Designing an antibody Fv against a DUF3263 domain-containing protein

How does an antibody grip a surface that is both greasy and charged? On this DUF3263 domain-containing protein, a largely helical site mixes aromatic and aliphatic side chains with lysines, arginines and acids. Covering nonpolar surface is generally favorable, but taking water away from a charge is costly unless a partner replaces it.

The target sequence is: MNIAEALELERMWWRLLGAKDEAIRERFGLSPVRYYQQLNAIIETPEALALDAQTVNRLRRIRGLKWS

The starting antibody is: VH: EVKLEESGGGLVQPGGSMKLSCVASGFTFATYDMNWVRQSPEKGLEWVAEIGMFASNYGTHYAESVKGRFTISRDDSKSSVYLQMNNLRPEDTGIYYCTRSHYGVFDYWGQGTLVTVSA VL: DIVLTQSPASLAVSLGQRATISCRASESVYADGVDFLNWFQQKPGQPPKLLIYSASNLLSGVPARFSGSGSGTDFSLNIHPMEEDDIAMYFCQQGLKYPITFGGGTKLEIK

Predicted starting complex, target first:
């Protein structure tokens, strides 16, 4: 899954409320479960943080993947 | 079509226990946070508990008024969320809604199940 | 806890006129570029129904006469033109911090 495209979708979540699952399938050809598994790995990368620190830090907080 | 159907409500004495269930269909249950929200004439709408989706390691959060007495759980294989309520008090009386969320936005609610705690 | 104070508690509006409902948060609900403030409608015997999320985003299928505005601590729900179908209770809700909290509600009636 492309890092920049994934972060773009996550910035758009409030415009996609109730339609995110279909957007995931359409954009990435992934099930929602597979998408979130890959997203959890992506947000731990330096590349993702460099591209969009605000979105990555929000996602880390929500997912509980950080030492909080 | 999204559906959330609560069950298990009824009349219970103070100090008693009750387990609520909610069965979901029409969406990918595993990727939604699930919540219980109750409503009474005295207190209005009151968030009770949340259990996170699988990618959030099923993290749980509780309103202070129910901590230590209520336990939220889920079974993704059955598309179900549960609320175990112990040591019930009259102030726990109300309609209990099952609701799904992303990012703290409750976009779909069940019809609710009535819980009455009365001597 | 973030306390949400709605005003007025009750509001009567003539058909075709504007209804405005206010919600004030005891602390900011803004974070990460988003206001975590949502609006619900509830009719008797029904669960709450989401109208507006993130202060100003209209949920798909909600009539365009509903709109939301504000940021930080001060928010408004507007209904224009007022119709009979809009007679209901209205609640604001914040989703930023635990515990998740709701406003006390505003009863909207036809004058």
């Amino acid at each position: 899954m492309n890092i920049a495209e994934a972060l773009e979708l996550e910035r758009m979540w409030w415009r996609l409320l109730g339609a995110k699952d279909e957007a995931i399938r359409e954009r990435f050809g992934l099930s929602p479960v597979r998408y979130y598994q890959q997203l959890n790995a992506i947000i731990e990368t330096p590349e993702a943080l460099a591209l969009d620190a605000q979105t990555v830090n929000r996602l880390r907080r929500i997912r509980g993947l950080k030492w909080s | 079509e999204v559906k959330l159907e609560e069950s298990g409500g009824g009349l219970v004495q103070p100090g008693g226990s009750m387990k609520l269930s909610c069965v979901a269909s029409g969406f990918t249950f595993a990727t939604y946070d699930m919540n219980w929200v109750r409503q009474s004439p005295e207190k209005g709408l009151e968030w009770v508990a949340e259990i996170g989706m699988f990618a959030s390691n099923y993290g749980t959060h509780y309103a202070e008024s129910v901590k230590g007495r209520f336990t939220i759980s889920r079974d993704d294989s059955k598309s179900s969320v549960y609320l175990q309520m112990n040591n019930l008090r009259p102030e726990d009386t109300g309609i209990y809604y099952c609701t799904r969320s992303h990012y703290g936005v409750f976009d779909y609610w069940g019809q609710g199940t009535l819980v009455t705690v009365s001597a | 806890d973030i306390v949400l104070t709605q005003s007025p508690a009750s509001l009567a509006v003539s058909l075709g006129q504007r209804a405005t409902i206010s919600c004030r948060a005891s602390e900011s609900v803004y974070a990460d570029g988003v206001d975590f403030l949502n609006w619900f409608q509830q009719k008797p015997g029904q669960p709450p129904k989401l109208l507006i999320y993130s202060a100003s985003n209209l949920l798909s299928g909600v009539p365009a006469r509903f709109s939301g505005s504000g940021s930080g601590t001060d928010f408004s729900l507007n209904i224009h033109p007022m119709e009979e179908d809009d007679i209901a209770m209205y609640f604001c809700q914040q989703g930023l911090k635990y515990p998740i909290t709701f406003g006390g509600g505003t009863k909207l009636e036809i004058k």

Nothing here has been measured: the structures and outcomes are all computed predictions. Numbering is sequential along each chain. Antibody residues are marked heavy-chain or light-chain, and unmarked numbered residues belong to the target. Each design is made from and compared with the best so far, called the parent, and its changes are dropped unless it becomes the new parent.

Heavy-chain Tyr32 grazes Asp21, while heavy-chain Tyr103 hydrogen-bonds to Glu10 and Lys20 and lies against Trp13 and Ile62. What happens with phenylalanine in place of the first and valine in place of the second?

Result: The pair is predicted to be neutral. Valine keeps the nonpolar contacts without the hydrogen bonds, and heavy-chain His102 gains contact with Trp13, which may compensate.

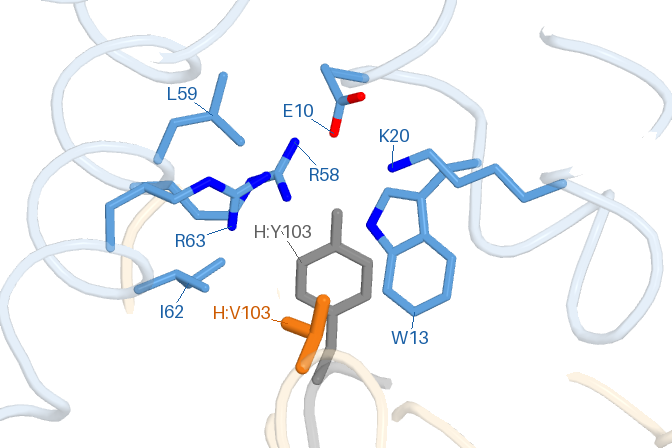
Valine (orange) in place of heavy-chain Tyr103 (gray), with target residues (blue) including Glu10, Trp13, Lys20 and Ile62. Here and below, any dashes link polar atoms that lie close in one sampled model; some don't hold up in repeat predictions, and the text doesn't count them.

Light-chain Tyr53 rests on Trp14 and Leu17 and hydrogen-bonds to the Trp14 backbone, while light-chain Tyr98 has no lasting contact. What do serine and arginine, respectively, do in their places?

Result: Computed binding goes up sharply, and this design becomes the parent. Serine only brushes the target and arginine makes no steady contact. Lys20 trades its hydrogen bond with heavy-chain Tyr103 for one with heavy-chain His102, and heavy-chain Val105 meets Trp13. The interface may resettle, but the contacts do not readily explain so large a gain.

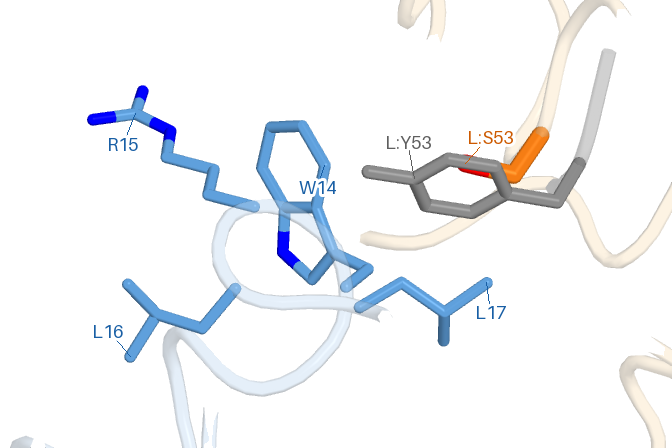
Serine in place of light-chain Tyr53, with Trp14 and Leu17.

Light-chain Asp32 hydrogen-bonds to Gln54 and forms salt bridges with Arg58 and Arg61. What if serine replaces it, with threonine in place of light-chain Ser54, which touches Trp14?

Result: Computed binding goes down. Threonine reaches both Trp13 and Trp14, but serine merely skims Arg58. Leaving the arginines without their acid is the likely cost.

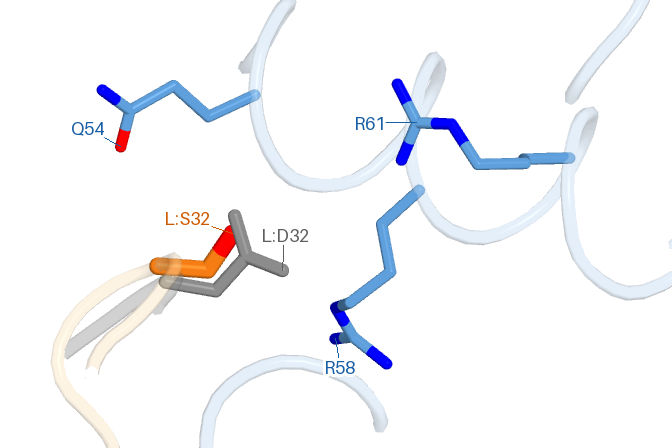
Serine in place of light-chain Asp32, with Gln54, Arg58 and Arg61.

Light-chain Phe36 sits against Trp13, and light-chain Asn57 touches Trp14 and hydrogen-bonds to its backbone. How does leucine in place of each fare?

Result: The predicted effect is neutral. Each leucine keeps its tryptophan contact, so nonpolar bulk may serve here even without the hydrogen bond.

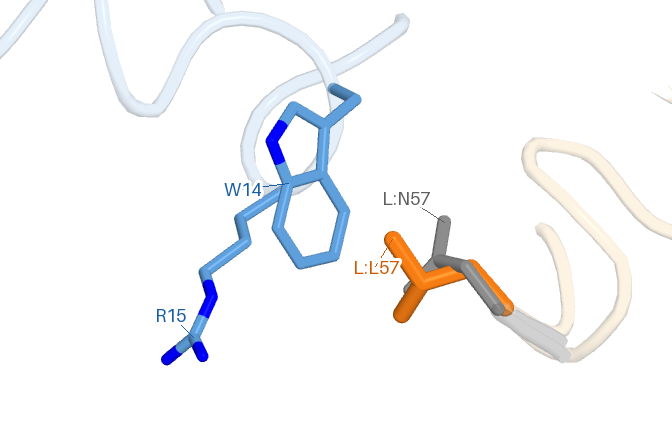
Leucine in place of light-chain Asn57, with Trp14 and Arg15.

Heavy-chain Tyr103 now bonds to Glu10 while lying on Trp13 and Ile62. What about leucine there, with glutamine in place of light-chain Asp32, the partner of Gln54, Arg58 and Arg61?

Result: The pair is predicted to be strongly deleterious. Leucine keeps the nonpolar contacts but cannot bond to Glu10, glutamine forms no salt bridges, and heavy-chain His102 releases Lys20. The combined polar losses probably account for the drop.

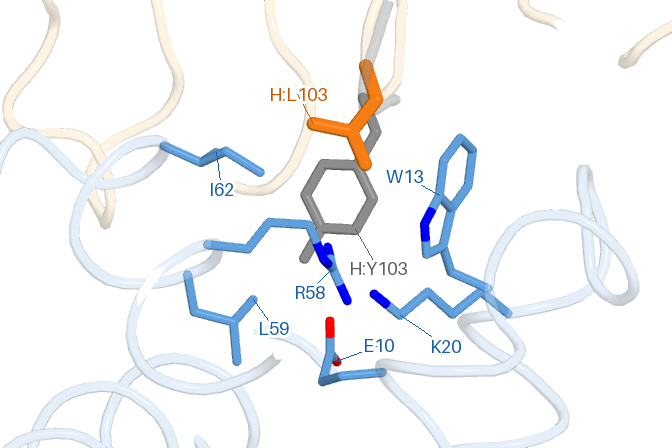
Leucine in place of heavy-chain Tyr103, with Glu10, Trp13, Lys20 and Ile62.

Heavy-chain Tyr32 just reaches Asp21, and light-chain Ser53 just reaches Trp14 and Leu17. What follows from leucine in place of the tyrosine and aspartate in place of the serine?

Result: Computed binding goes down steeply, and the antibody can no longer be placed reliably on the target. A charge beside nonpolar residues could be costly, but there are no dependable contacts to support that explanation.

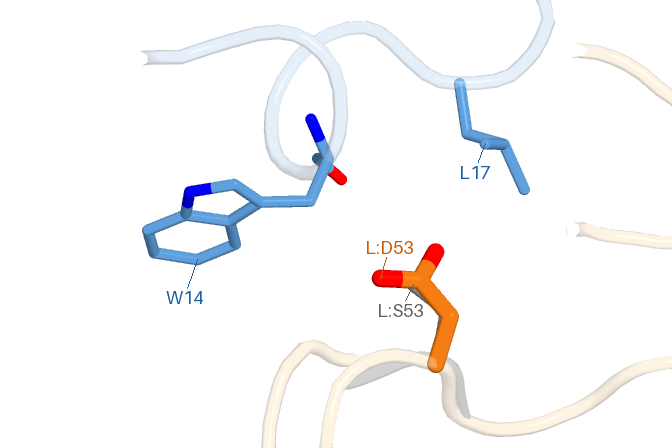
Aspartate in place of light-chain Ser53, laid onto the parent's pose, with Trp14 and Leu17.

Heavy-chain Phe54 covers Val33, Tyr36 and Gln37. What if it becomes glycine, with leucine in place of light-chain Phe36 against Trp13?

Result: A strongly deleterious effect is predicted. Leucine still touches Trp13, while glycine holds nothing. Since the same leucine appears in an earlier neutral design, suspicion falls on the glycine, which removes a ring and may loosen the loop.

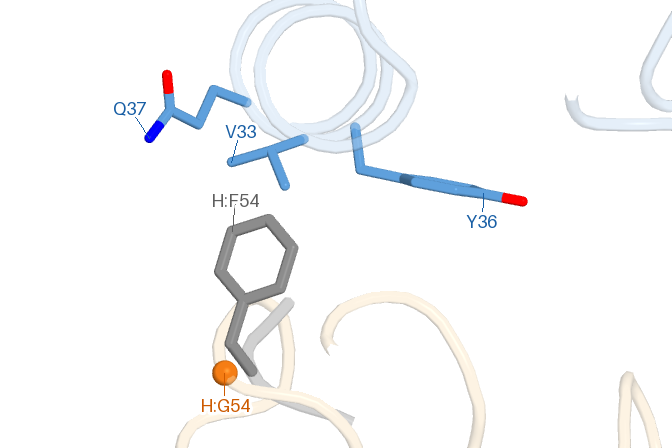
Glycine in place of heavy-chain Phe54, with Val33, Tyr36 and Gln37.

Heavy-chain Thr31 lies against Pro32, Val33 and Tyr36, and heavy-chain Ser56 brushes Ile62 and Arg63. What comes of valine in place of the threonine and phenylalanine in place of the serine?

Result: Computed binding goes up, giving a new parent. Valine keeps the threonine's neighbors, and phenylalanine spreads over Ile62, Arg63 and Lys66. That lysine also gains a salt bridge with heavy-chain Asp33 and contact with heavy-chain Glu50. Added burial and charge pairing plausibly help, though neither change is tested alone.

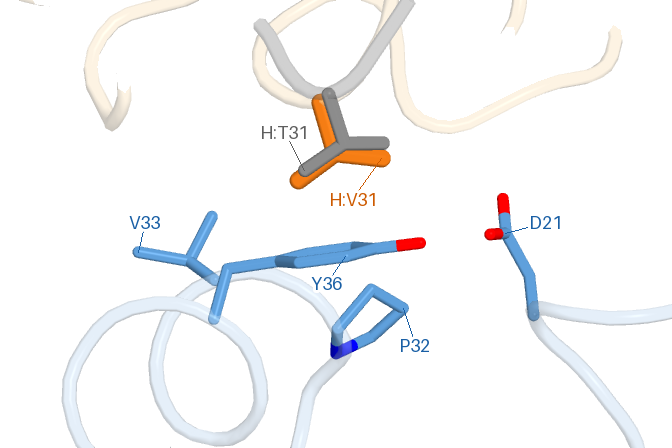
Valine in place of heavy-chain Thr31, with Pro32, Val33 and Tyr36.

Heavy-chain Phe54 still covers Val33, Tyr36 and Gln37, and the backbone of heavy-chain Ala55 bonds to Asn40. What do tyrosine and glutamine, respectively, do there?

Result: They are predicted to be deleterious. Glutamine bonds to Asn40 and touches Tyr36 and Gln37, but tyrosine finds no stable contact. The polar chain may be a poor substitute for the ring on this patch.

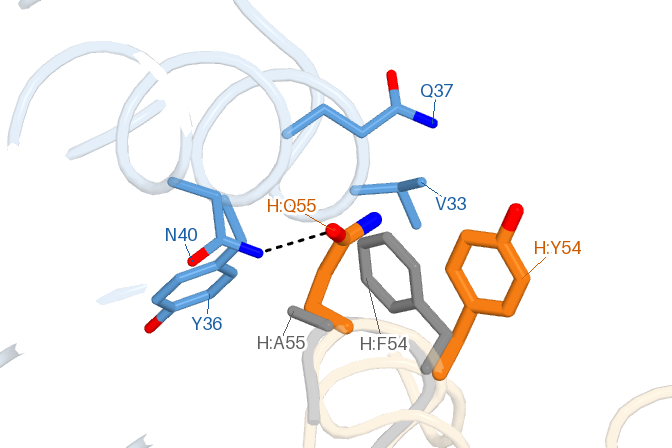
Tyrosine and glutamine in place of heavy-chain Phe54 and heavy-chain Ala55, with Val33, Tyr36, Gln37 and Asn40.

Heavy-chain Glu50 forms a salt bridge with Lys66. What if arginine takes its place, with asparagine in place of light-chain Ser53 at the edge of Trp14 and Leu17?

Result: Computed binding goes far down. Asparagine stays peripheral and arginine loses the target, although heavy-chain His61 picks up Trp67 and the Lys66 backbone. Reversing the charge that faces a lysine is the likeliest cause.

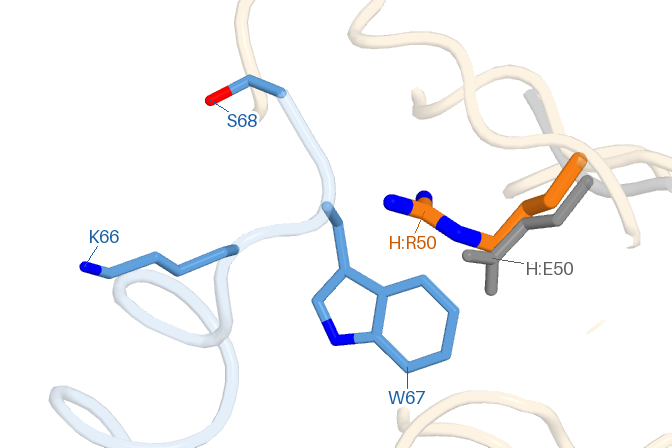
Arginine in place of heavy-chain Glu50, with Lys66, Trp67 and Ser68.

In this parent, light-chain Arg98 bonds to the Leu65 backbone, while light-chain Ile100 has no regular contact. How about phenylalanine in place of the arginine and tyrosine in place of the isoleucine?

Result: The pair is predicted to be beneficial, and this design becomes the parent. Phenylalanine lies along Leu65 and Lys66, and tyrosine hydrogen-bonds to Lys66. Together they seem to suit both parts of a lysine, its hydrocarbon stem and its charged tip.

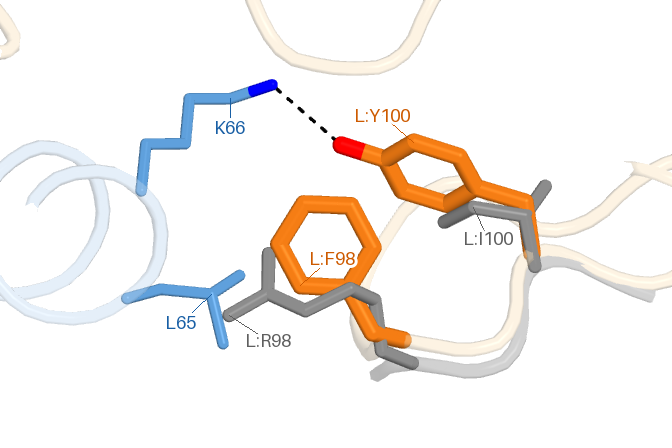
Phenylalanine and tyrosine in place of light-chain Arg98 and light-chain Ile100, with Leu65 and Lys66.

What happens with leucine in place of heavy-chain Phe54, over Val33, Tyr36 and Gln37, and tyrosine in place of light-chain Ser53, which skims Trp14 and Leu17?

Result: Computed binding holds level. Leucine loses the ring's contacts, while tyrosine meets Trp13, Trp14 and Leu17 and bonds to the Trp14 backbone. A loss and a gain may cancel, which cautions against crediting the earlier jump to removal of this tyrosine.

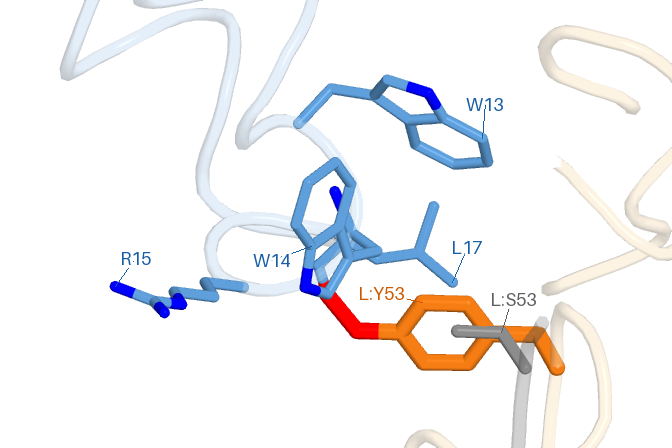
Tyrosine in place of light-chain Ser53, with Trp13, Trp14 and Leu17.

Heavy-chain Phe56 spans Ile62, Arg63 and Lys66, and light-chain Tyr100 bonds to Lys66. What is the effect of alanine in place of the first and lysine in place of the second?

Result: It is predicted to be strongly deleterious. Alanine scarcely reaches Arg63, the new lysine has no steady partner, and Lys66 loses its salt bridges to heavy-chain Asp33 and heavy-chain Glu50. Lost cover and a nearby like charge may both unsettle Lys66.

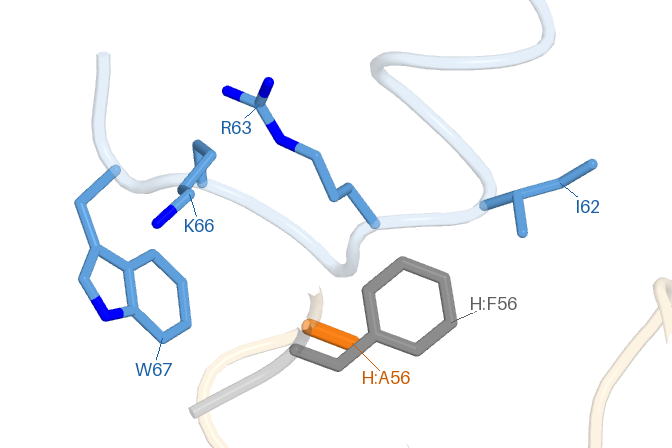
Alanine in place of heavy-chain Phe56, with Ile62, Arg63 and Lys66.

Heavy-chain Val31 touches Pro32, Val33 and Tyr36, and heavy-chain Asp33 pairs with Lys66. What if they become phenylalanine and glutamine, respectively?

Result: Computed binding goes down sharply. Glutamine lets go of Lys66, the new ring misses Tyr36, and heavy-chain Phe54 loses Tyr36 and Gln37. Crowding may compound the loss of the salt bridge.

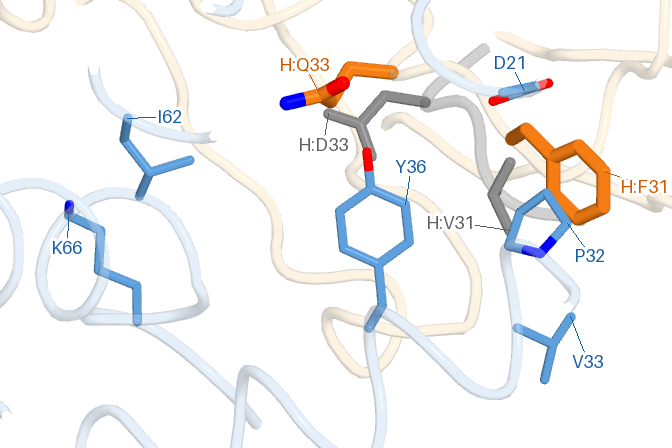
Phenylalanine and glutamine in place of heavy-chain Val31 and heavy-chain Asp33, with Pro32, Val33, Tyr36 and Lys66.

Heavy-chain Tyr103 bonds to Glu10 amid Trp13, Leu59 and Ile62. How does phenylalanine fare there, with serine in place of light-chain Ala31, which touches Arg61?

Result: The prediction is deleterious. Serine gains a hydrogen bond to Arg61, and the ring keeps its nonpolar neighbors but loses Glu10. The hydroxyl may matter in this parent, but the neutral design with valine here also lacks it, so the serine cannot be ruled out.

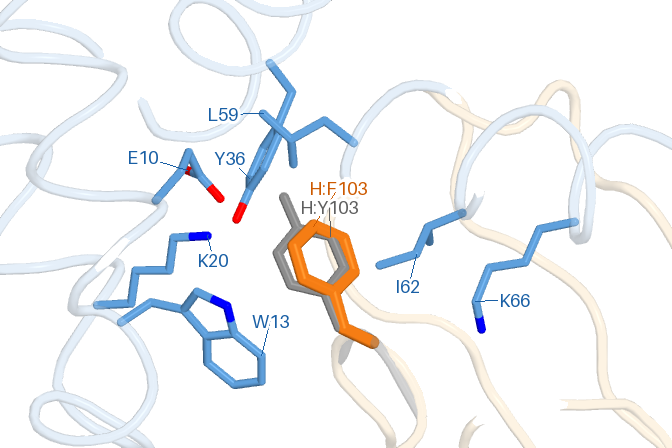
Phenylalanine in place of heavy-chain Tyr103, with Glu10, Trp13, Leu59 and Ile62.

Heavy-chain Tyr32 grazes Asp21, and heavy-chain Gly59 lightly touches Lys66 and Trp67. What about valine in place of the tyrosine and aspartate in place of the glycine?

Result: Computed binding goes down. Valine has no lasting contact, aspartate reaches Trp67 and bonds to the Ser68 backbone, and heavy-chain Phe56 slips off Ile62. The new contacts may come at the price of a shifted loop.

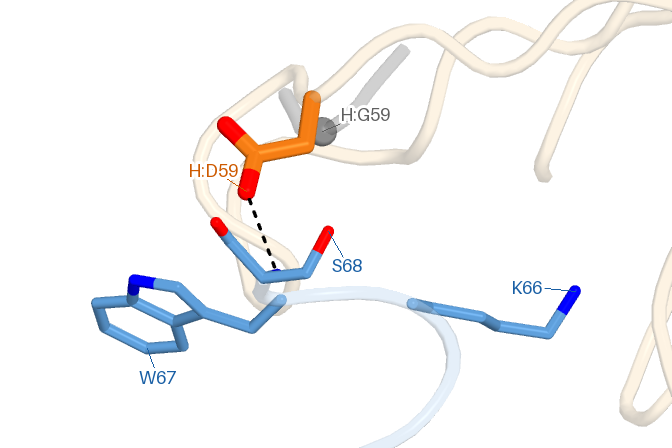
Aspartate in place of heavy-chain Gly59, with Lys66, Trp67 and Ser68.

Heavy-chain Gly104 brushes Lys66, and heavy-chain Asp107 rests on Leu17. What do glutamate and proline, respectively, do in their places?

Result: These changes are predicted to be deleterious. Glutamate only grazes Ile62, and proline stays on Leu17. Asp21 gains hydrogen bonds, but heavy-chain Val105 loses Leu17, light-chain Phe36 loses Ile62, and the light-chain Asp32 backbone releases Arg58. Both changes restrict the backbone, so the loop may be distorted.

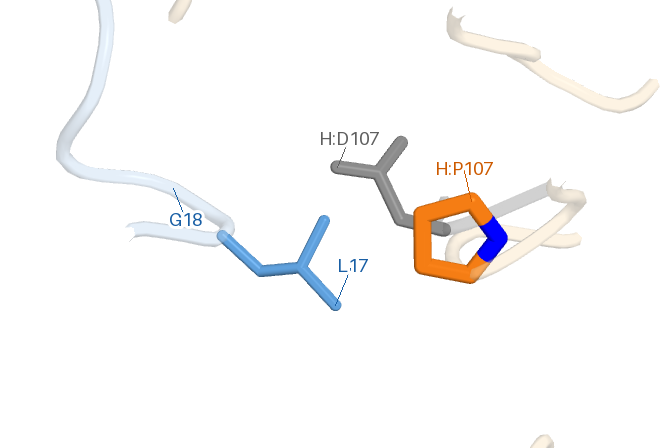
Proline in place of heavy-chain Asp107, with Leu17 and Gly18.

What follows from leucine in place of heavy-chain Tyr103, among Glu10, Trp13, Leu59 and Ile62, and proline in place of light-chain Leu59, which touches Leu17?

Result: Computed binding goes down. The new leucine keeps only Trp13 and Ile62, proline leaves Leu17, and heavy-chain Phe56 loses Ile62. Thinner nonpolar contact and the missing Glu10 bond may both contribute.

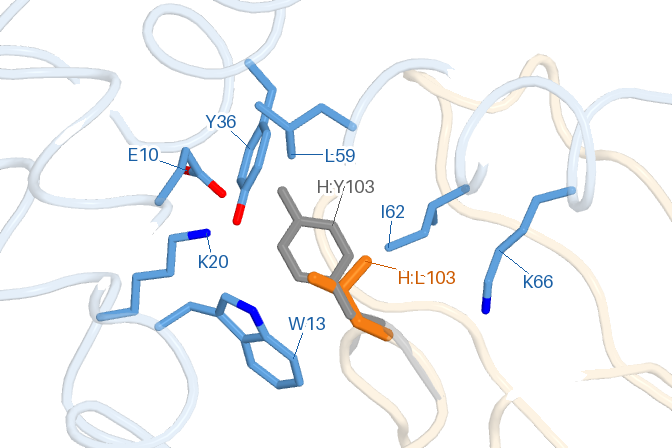
Leucine in place of heavy-chain Tyr103, with the target's Glu10, Trp13, Leu59 and Ile62.

The best design is therefore the standing parent, whose computed binding is far above that of the start and whose interface is confidently predicted. It carries valine in place of heavy-chain Thr31, phenylalanine in place of heavy-chain Ser56, serine in place of light-chain Tyr53, phenylalanine in place of light-chain Tyr98, and tyrosine in place of light-chain Ile100.

Its sequence is: VH: EVKLEESGGGLVQPGGSMKLSCVASGFTFAVYDMNWVRQSPEKGLEWVAEIGMFAFNYGTHYAESVKGRFTISRDDSKSSVYLQMNNLRPEDTGIYYCTRSHYGVFDYWGQGTLVTVSA VL: DIVLTQSPASLAVSLGQRATISCRASESVYADGVDFLNWFQQKPGQPPKLLISSASNLLSGVPARFSGSGSGTDFSLNIHPMEEDDIAMYFCQQGLKFPYTFGGGTKLEIK

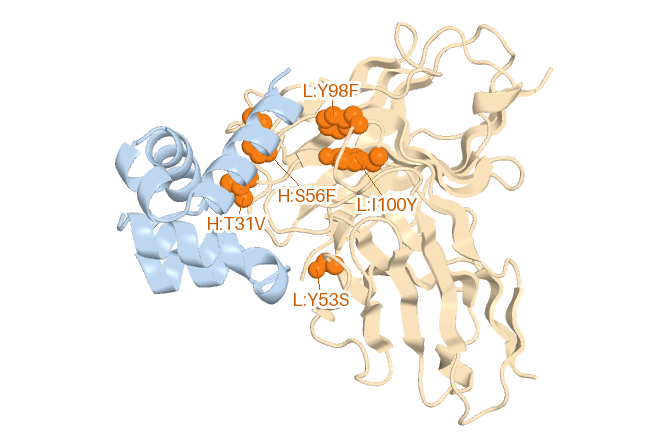
The final complex, with the target pale blue, the antibody pale orange, and side chains that differ from the start as orange spheres.

So what does this target want? The predictions favor acids facing its basic residues, with rings alongside. Lys66 takes salt bridges from heavy-chain Asp33 and heavy-chain Glu50, cover from heavy-chain Phe56 and light-chain Phe98, and a hydrogen bond from light-chain Tyr100. Arg58 and Arg61 are best served by light-chain Asp32.

On the nonpolar patches, the predictions favor compact heavy-chain Val31 and aromatic heavy-chain Phe54 against Val33 and Tyr36, with aliphatic heavy-chain Val105 and light-chain Leu59 against Leu17. Heavy-chain Tyr103 offers a ring to Trp13 and Ile62 and a hydroxyl to Glu10. Light-chain positions 36 and 57 appear more tolerant.

The predictions disfavor neutralizing or reversing those acids, adding positive charge in place of the partners of Lys66, stripping away the contacting rings, and putting prolines into or taking glycines out of the contacting loops. Because the changes all come in pairs, each preference for a single position remains an inference.